# Side-chain changes in a minibinder against an Enterobacterales DNA-binding protein

The target, a DNA-binding protein from Enterobacterales: MNTTVAINDVLQQECIILDADCQSKEQIIAKLTDLLCQTGAVTNKETFLNDVYLREELGSTGFENHIAIPHGKSVAVAKTRIAVGRLRRDIPWETIDGTKVRLVILFAVKESDKDVGHIKMLAKISIALGDEDVVDQLLHVKNREEIFHLLLSHSGA

The starting design, a 67-residue minibinder: MTDEEEKVIIIEELMKNAKGDDKKMMFLIDILVIVADAYGFEPLTGESMEKLKKEFTDTYIKLKKNQ

This is the structural model for those sequences.
């Protein structure tokens, strides 16, 4: 019934894409950034994308189990938000376990945010992503409302 | 209000969800390092992320001994 304040404060349904037809990390990052711009969370697409790419150059944000967590801390972020994209097909991305990426969670972080409350909020997202059952379900859901509810139900209540 | 107190709080939260499963806990710590990199630190080198992973892992080991 009640959503957790943590997830609902950072994820809007408008920032979720199912079956994105992208072939590269750059394409999916740009598409997710467009969603963040449409909601007003990102105020300058070019500046934010540059900050994400600068971070990626320091070391790939490909993780495990077909997940990548690209992120950017930027003056172009008005509110800390995430965007979630499930790709239509696996794409190349350097990952810890050698899997190709299918699920991308882009973090847009406001430059001044060092708030412990926000760290706790993202720890709850980590809890959901640490559940292999949840990740498997995220890869197979049919609509973005199900993605939103899966993340909400496993972020803590 | 120290960074150490904050690490304990976060690690305790993750431990509740891992329920004694060390593999799950290490997976959660790896994600936590990514989140910390995104949230609260200067743009970092791989060295800094390895240092964070060690700090979180050491905190977990210490807290687990108190079971």
């Amino acid at each position: 019934m009640n959503t957790t304040v943590a997830i609902n404060d950072v994820l809007q349904q408008e920032c979720i894409i199912l079956d994105a037809d992208c072939q590269s990390k750059e394409q999916i990052i740009a598409k997710l950034t467009d969603l963040l711009c449409q909601t007003g969370a990102v105020t300058n697409k070019e500046t934010f994308l540059n900050d994400v790419y600068l971070r990626e150059e320091l070391g790939s944000t490909g993780f495990e189990n077909h997940i990548a967590i690209p992120h950017g801390k930027s003056v172009a972020v008005a509110k800390t938000r995430i965007a979630v994209g499930r790709l239509r097909r696996d794409i190349p991305w350097e990952t810890i376990d050698g899997t190709k990426v299918r699920l991308v969670i882009l973090f847009a972080v406001k430059e001044s945010d060092k708030d412990v409350g926000h760290i706790k909020m993202l720890a709850k997202i980590s809890i959901a992503l640490g559940d292999e059952d949840v990740v498997d379900q995220l890869l197979h859901v049919k609509n973005r409302e199900e993605i939103f509810h899966l993340l909400l139900s496993h972020s803590g209540a | 209000m120290t960074d150490e107190e904050e690490k304990v709080i976060i690690i305790e939260e993750l431990m509740k969800n891992a329920k004694g499963d060390d593999k799950k806990m290490m997976f959660l710590i790896d994600i936590l390092v990514i989140v910390a990199d995104a949230y609260g630190f200067e743009p970092l080198t791989g060295e800094s992320m390895e240092k964070l992973k060690k700090e979180f892992t050491d905190t977990y080991i210490k807290l687990k001994k108190n079971q």

The site combines a hydrophobic patch, formed by target F63, I69 and F107, with a target helix that presents I119, L122, S126 and I127. Target H71 and the charged R55, E64 and K73 lie alongside. The binder lays its first helix against the target helix and its second across the patch.

All structures and binding effects described here are computed predictions, and none has been measured. Each step changes the parent sequence, meaning the best design so far, and is judged against it.

## Step 1: L32→V/V35→L

The pair L32→V/V35→L, both in the binder's second helix, is expected to enhance affinity. V35 rests against target F107 and L122, whereas the longer leucine reaches I69 and H71 while keeping F107. Position 32 only grazes target S126 with either side chain.

Better filling of the hydrophobic patch is a plausible explanation, although neither change is tested alone, and binder I9 and E13 also gain contact with target K120. Both changes carry forward.

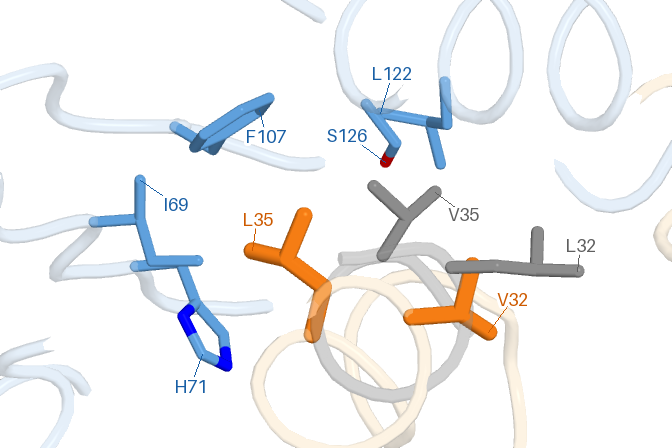
V35→L and L32→V beside target I69, H71, F107, L122 and S126, with old side chains gray, new ones orange and target residues blue. Here and below, any dashes link polar atoms that lie close in one sampled model; the discussion ignores those that don't recur across predictions.

## Step 2: D37→N

With D37→N, in the second helix, the design is much more likely to bind, by the model. The aspartate forms a salt bridge with target R55 and hydrogen bonds to H71 and, through its backbone, K73. Asparagine only brushes these residues, while binder A38 regains a contact with target H71.

The visible contacts do not explain so large a gain. One possibility is that stripping water from a charged carboxylate costs more than its interactions repay. N37 joins the parent sequence.

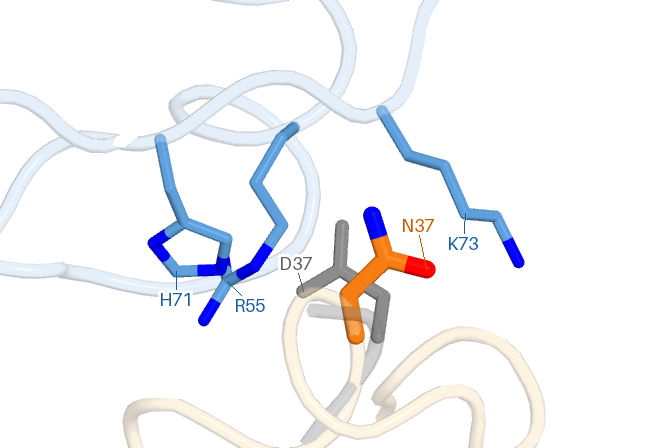
D37→N with target R55, H71 and K73.

## Step 3: N17→I

N17→I, in the first helix, is far inferior by the score. Both side chains lie against target I127, so the added hydrophobic surface finds no new partner. Toward the start of the binder, M1 and E6 lose target I119, and I9 loses K120. The branched isoleucine may shift how the whole helix sits. The parent sequence keeps N17.

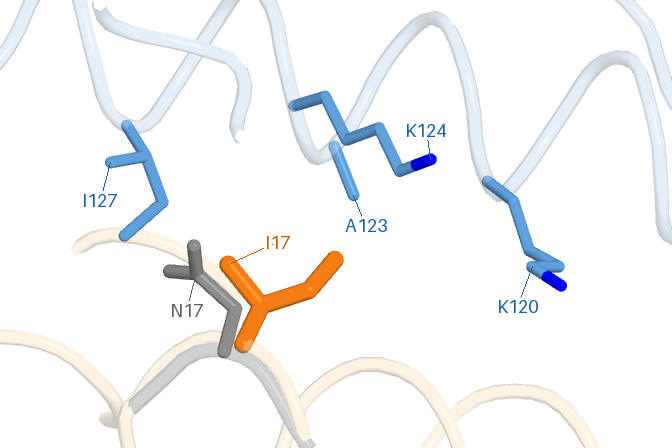
N17→I near target K120, A123, K124 and I127, with the old binder laid onto the new pose.

## Step 4: A38→S/G40→D/L44→N

Together, A38→S/G40→D/L44→N are expected to reduce affinity sharply. Position 38, late in the second helix, trades target H71 for V109. In the following loop, D40 makes a salt bridge with target K73 in place of glycine's backbone hydrogen bond to K114, and position 44 moves from target R55 to L58.

Binder Y39 also loses its hydrogen bonds to the backbone of target L122 and A123. That may outweigh the new salt bridge, though no single change can be blamed. None is kept.

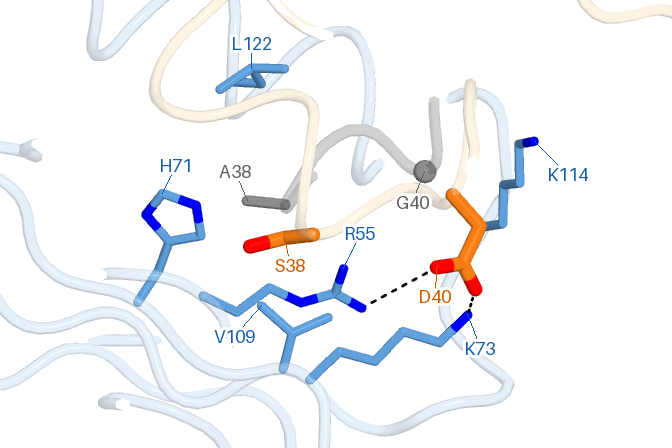
A38→S and G40→D among target R55, H71, K73, V109 and K114.

## Step 5: L14→V/A38→Q

The model rates L14→V/A38→Q much less likely to bind. In the parent sequence, L14 on the first helix touches target I127, and A38 sits against target H71. The variant cannot be placed reliably, so its contacts are unknown. Valine may be too short, or glutamine too large for the space alanine occupies. Both are dropped.

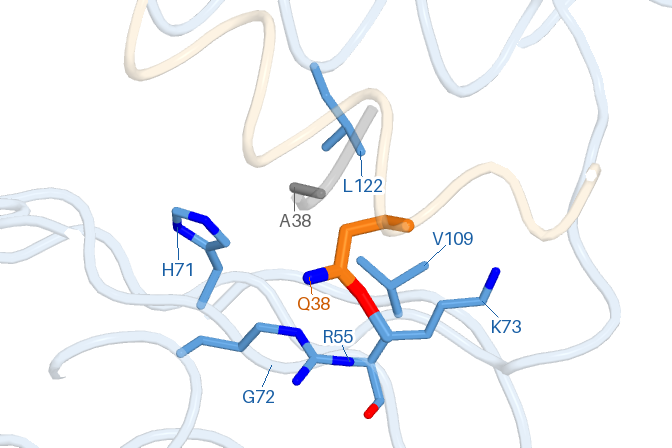
A38→Q with target R55, H71, K73, V109 and L122.

## Step 6: M1→Q/I31→W/N37→W

By the score, M1→Q/I31→W/N37→W is greatly inferior. The binder's terminal M1 ordinarily meets target V116 and I119, I31 in the second helix nestles among target F63, S126 and L129, and N37 makes only glancing contact. No trustworthy bound arrangement emerges for the variant. Two bulky tryptophans could keep the helix from seating, though the loss of methionine may contribute. The parent sequence stands.

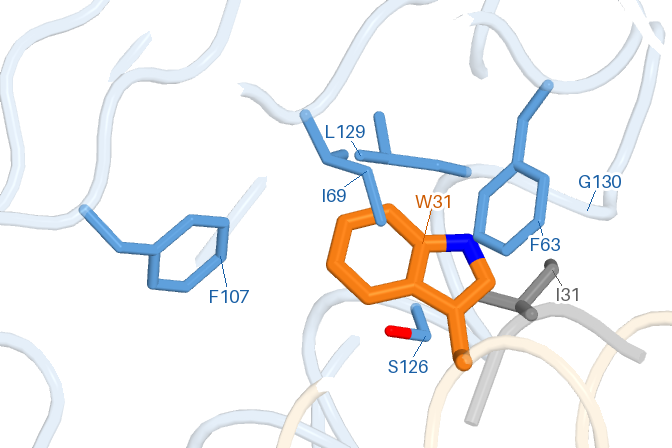
I31→W amid target F63, I69, F107, S126 and L129.

## Step 7: N37→F/Y39→E

N37→F/Y39→E is expected to reduce affinity greatly. Y39, at the end of the binder's second helix, lies against target I119 and L122 and hydrogen bonds to S126 and the backbone of L122 and A123. Glutamate would put a charge beside those hydrophobic side chains, and phenylalanine would add bulk near target R55 and K73. Either might hurt, but the variant's placement is too uncertain to tell. Neither is retained.

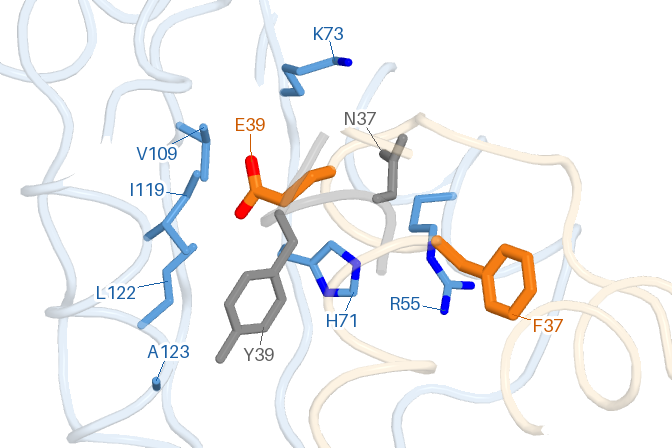
Y39→E and N37→F near target R55, H71, K73, I119 and L122, with the variant laid onto the earlier design's pose.

## Step 8: D3→P/L14→K/Y39→L

Binding is far less likely with D3→P/L14→K/Y39→L, by the model, and the set is discarded. Proline removes the charge that pairs D3, early in the first helix, with target K114. Lysine brings a charge to the position facing target I127. Leucine at 39 stays hydrophobic but lacks tyrosine's hydrogen-bonding hydroxyl. With no dependable complex to inspect, all three remain possible causes.

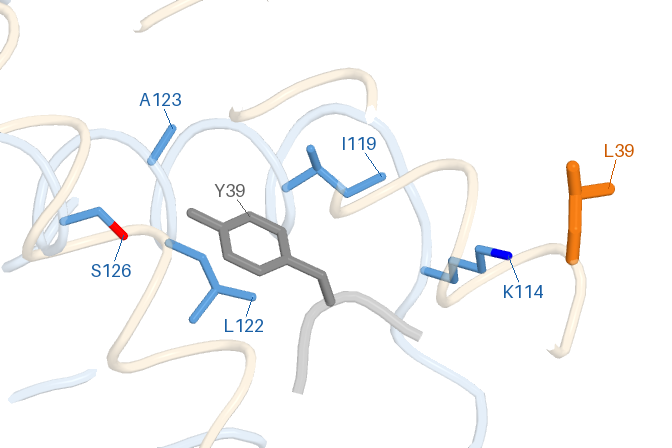
Y39→L near target I119, L122, A123 and S126, with the variant superimposed on the earlier design's pose.

## Step 9: I9→S/E13→Q/Y39→V

The combination I9→S/E13→Q/Y39→V is markedly inferior by the score. On the parent sequence's first helix, I9 contacts target V116 and K120, and E13 forms a salt bridge with that same lysine. The changes remove hydrophobic surface, a complementary charge and the tyrosine ring at once. These losses plausibly add up, although the prediction settles on no clear binding position. Nothing carries forward.

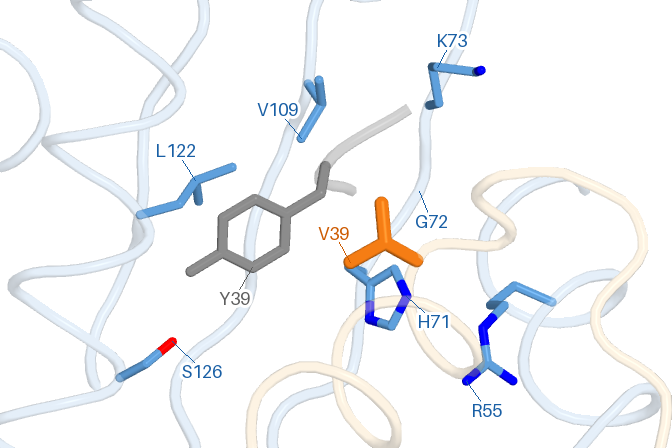
Y39→V with target H71, V109, L122 and S126, the variant overlaid on the earlier design's pose.

## Step 10: I9→L

The single change I9→L is expected to reduce affinity substantially. Isoleucine presses against target V116 and K120, but leucine scarcely reaches K120. Binder M1 loses target I119, E13 loses its packing against K120, and Y39 loses its hydrogen bond to the L122 backbone.

Leucine and isoleucine share a size and differ in branching, so shape appears to matter at this point on the first helix. I9 stays.

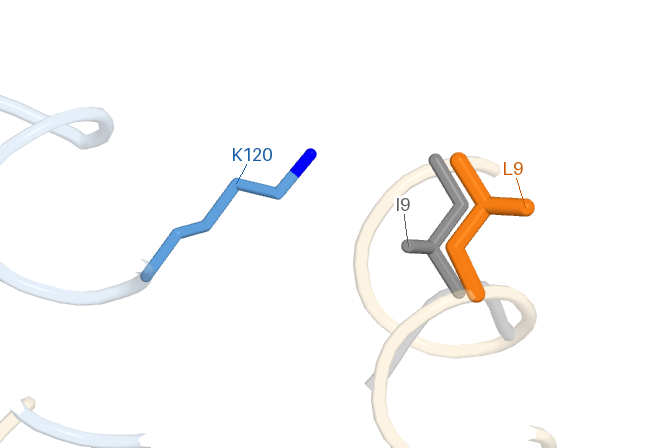
I9→L beside target K120, with the old binder laid onto the new pose.

## Step 11: N37→F/Y39→E/L44→D

A design carrying N37→F/Y39→E/L44→D is much less likely to bind, by the model. It repeats step 7 and also replaces loop residue L44, which leans on target R55. Aspartate could in principle pair with that arginine, but again no credible complex results. The loss of Y39's contacts with the target helix is a suspect in both steps. The parent sequence is unchanged.

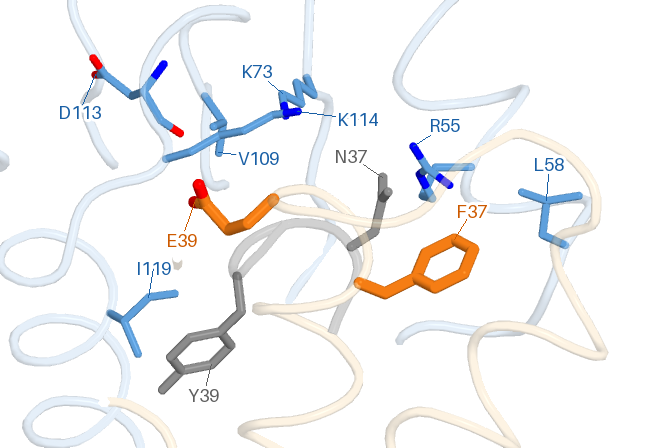
Y39→E and N37→F with target R55, L58, K73, V109, K114 and I119.

## Step 12: N17→A/F27→K/I31→L

N17→A/F27→K/I31→L is superior by the score. In the second helix, F27 lies against target E64 and G130, whereas lysine runs along F63 and E64 and forms salt bridges with E64 and E132. L31 keeps isoleucine's contacts with target F63, S126 and L129 and adds I69. A17 still touches target I127, while binder K24 loses a hydrogen bond to the backbone of target G130.

Lysine seems suited to this acidic edge, and leucine to the hydrophobic patch, but their shares of the gain cannot be separated from alanine's. All three enter the parent sequence.

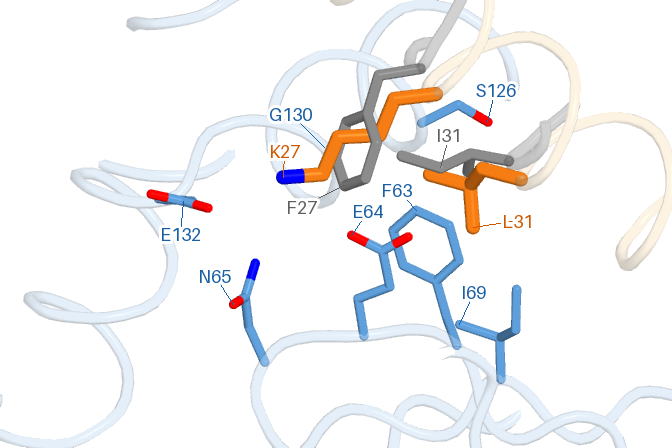
I31→L and F27→K with target F63, E64, I69, S126, G130 and E132.

## Step 13: L35→Q/Y39→I/E42→W

A large reduction in affinity is expected from L35→Q/Y39→I/E42→W. Q35 keeps target I69 and hydrogen bonds to S126 but gives up H71 and F107. I39 retains target I119 and L122 without any of tyrosine's hydrogen bonds. In the loop, W42 finds no lasting partner to replace E42's salt bridge with target K73. Each change sacrifices something that may matter, and none is kept.

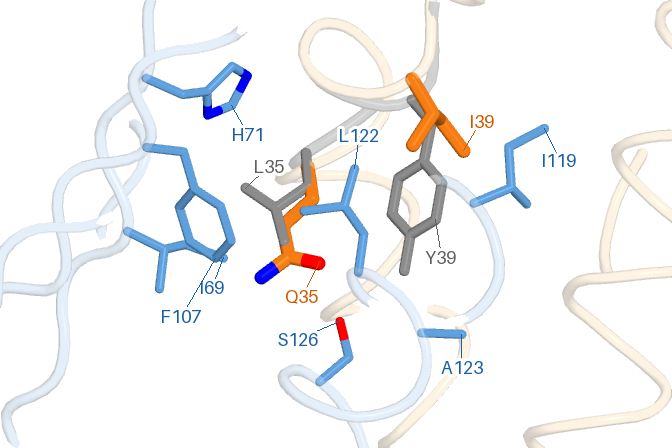
Y39→I and L35→Q with target I69, H71, F107, I119, L122 and S126.

## Step 14: E6→F/L14→H/Y39→T

E6→F/L14→H/Y39→T makes the design far less likely to bind, by the model. On the first helix, F6 adds target K114 and D115 to the existing I119 contact. H14 keeps target I127 and gains A123 and a hydrogen bond to S126. T39 still touches target I119 and L122, but tyrosine's hydrogen bonds disappear, and binder L35 loses target H71.

The extra contacts apparently fail to offset these losses, or bring costs of their own. The parent sequence is retained.

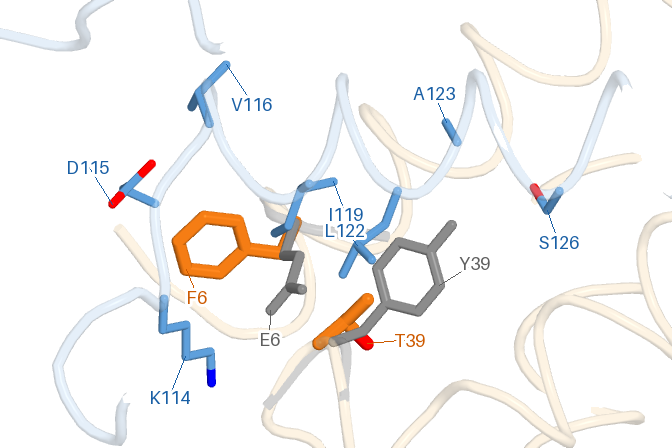
Y39→T and E6→F with target K114, D115, I119, L122, A123 and S126.

## Step 15: L31→S/L35→Q/G40→E

With L31→S/L35→Q/G40→E, the design is far inferior by the score. Serine at 31 holds only target F63, letting go of I69, S126 and L129. Q35 exchanges target H71 for a hydrogen bond to S126. E40, like glycine, merely skims target K73, and binder E42 loses its salt bridge there. Turning two leucines polar over the hydrophobic patch is a likely cost. The set is left behind.

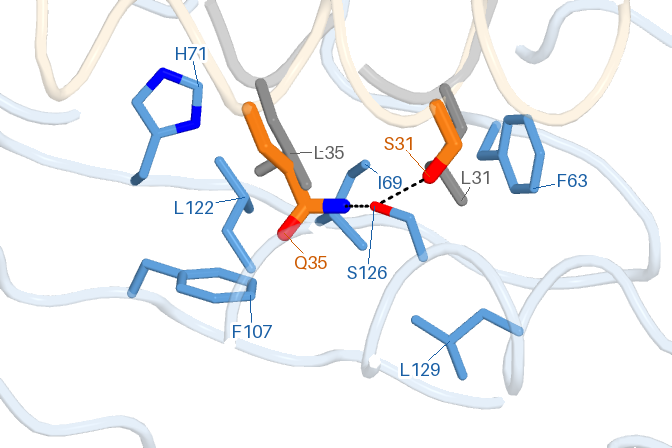
L35→Q and L31→S with target F63, I69, H71, F107, S126 and L129.

## Step 16: L35→K

On its own, L35→K is expected to reduce affinity severely. Lysine still contacts target I69 and F107, and it hydrogen bonds to S126 and the L122 backbone, but it leaves H71. Binder L31 loses target I69, and I34 loses its backbone hydrogen bond to target H71. The new hydrogen bonds probably cannot pay for burying a charge among hydrophobic residues. Leucine remains.

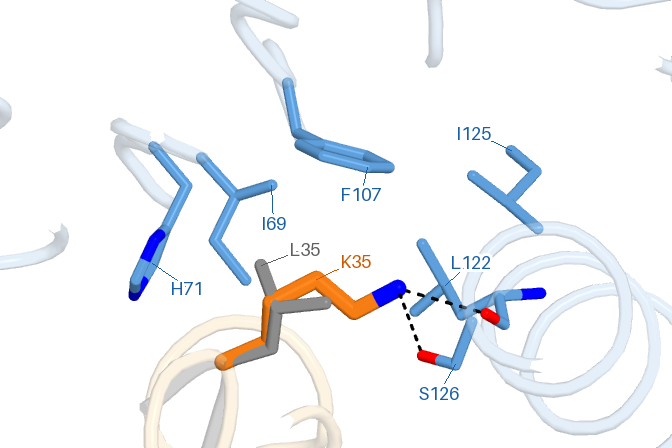
L35→K among target I69, H71, F107, L122 and S126.

## Step 17: L35→D

L35→D leaves the design less likely to bind, by the model. Aspartate stays against target I69 and F107 and replaces leucine's packing against H71 with a hydrogen bond. Binder I34 loses its own bond to target H71, and E42 its salt bridge with target K73.

The setback is smaller than with lysine, but both charges fare worse than leucine, suggesting a preference for a nonpolar side chain here. L35 is kept.

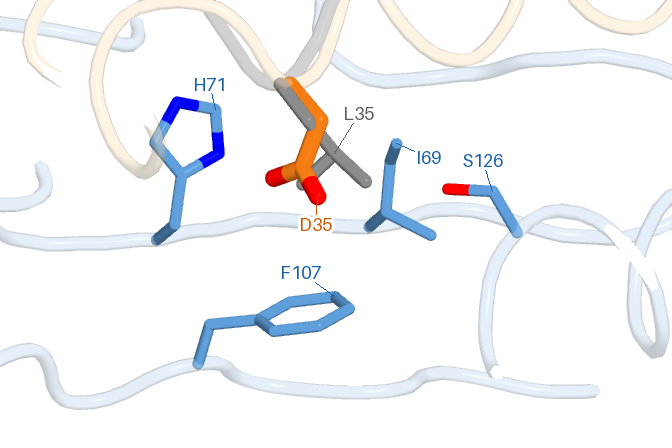
L35→D with target I69, H71, F107 and S126.

## Step 18: L14→V/L28→P/L31→E

By the score, L14→V/L28→P/L31→E is greatly inferior. In the parent sequence, L14 meets target I127, L28 lightly brushes S126, I127 and G130, and L31 sits in the hydrophobic patch. The variant has no reliable placement, so any explanation rests on chemistry: proline could distort the second helix, glutamate would bury a charge, and valine has less reach. None is adopted.

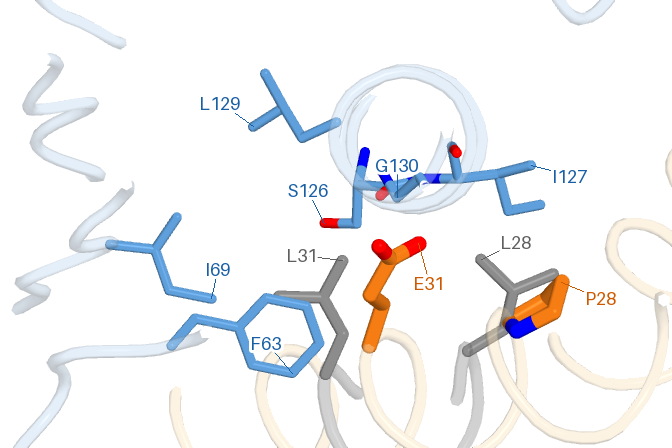
L31→E and L28→P with target F63, I69, S126, I127, L129 and G130.

## The final design: N17→A/F27→K/I31→L/L32→V/V35→L/D37→N

The best sequence in the series: MTDEEEKVIIIEELMKAAKGDDKKMMKLIDLVVILANAYGFEPLTGESMEKLKKEFTDTYIKLKKNQ

It carries the changes from steps 1, 2 and 12. By the model, it is much more likely to bind than the starting design, and its interface is predicted with confidence.

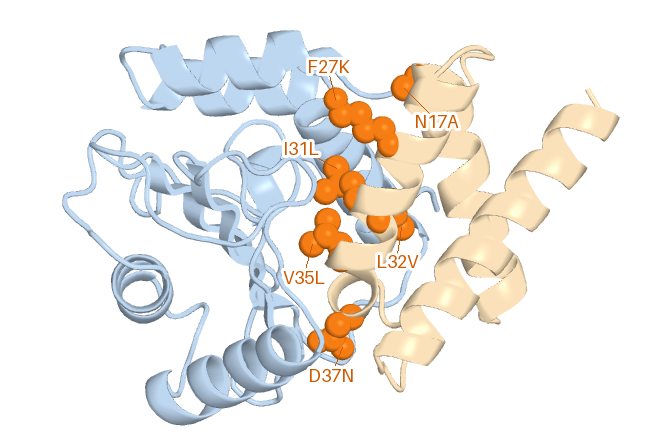
The whole final complex, with the target pale blue, the binder pale orange and side chains that differ from the start as orange spheres.

## What this target wants from a binder

The predictions favor an aliphatic center on the second helix, with binder L31, I34 and L35 covering target F63, I69, H71 and F107. Beside it, they favor tyrosine at 39, which both packs against the target helix and hydrogen bonds to it. Every variant lacking Y39 fares much worse, although each carries other changes too.

Along the first helix, the favored design has isoleucine at 9 against target K120, I10 against I119, and L14 and a small residue at 17 against I127. At the edges, binder K27 pairs with target E64 and E132, and binder E42 with target K73. Position 37 is predicted to do much better with neutral asparagine than with aspartate, despite the salt bridge aspartate offers.

The clearest things to avoid, each tested alone, are a charge at binder position 35, aspartate at 37, leucine at 9 and isoleucine at 17. Less directly, the combined changes argue against polar or very bulky residues at 31, large aromatics at 37, proline within the second helix, and replacing L14, A38 or Y39.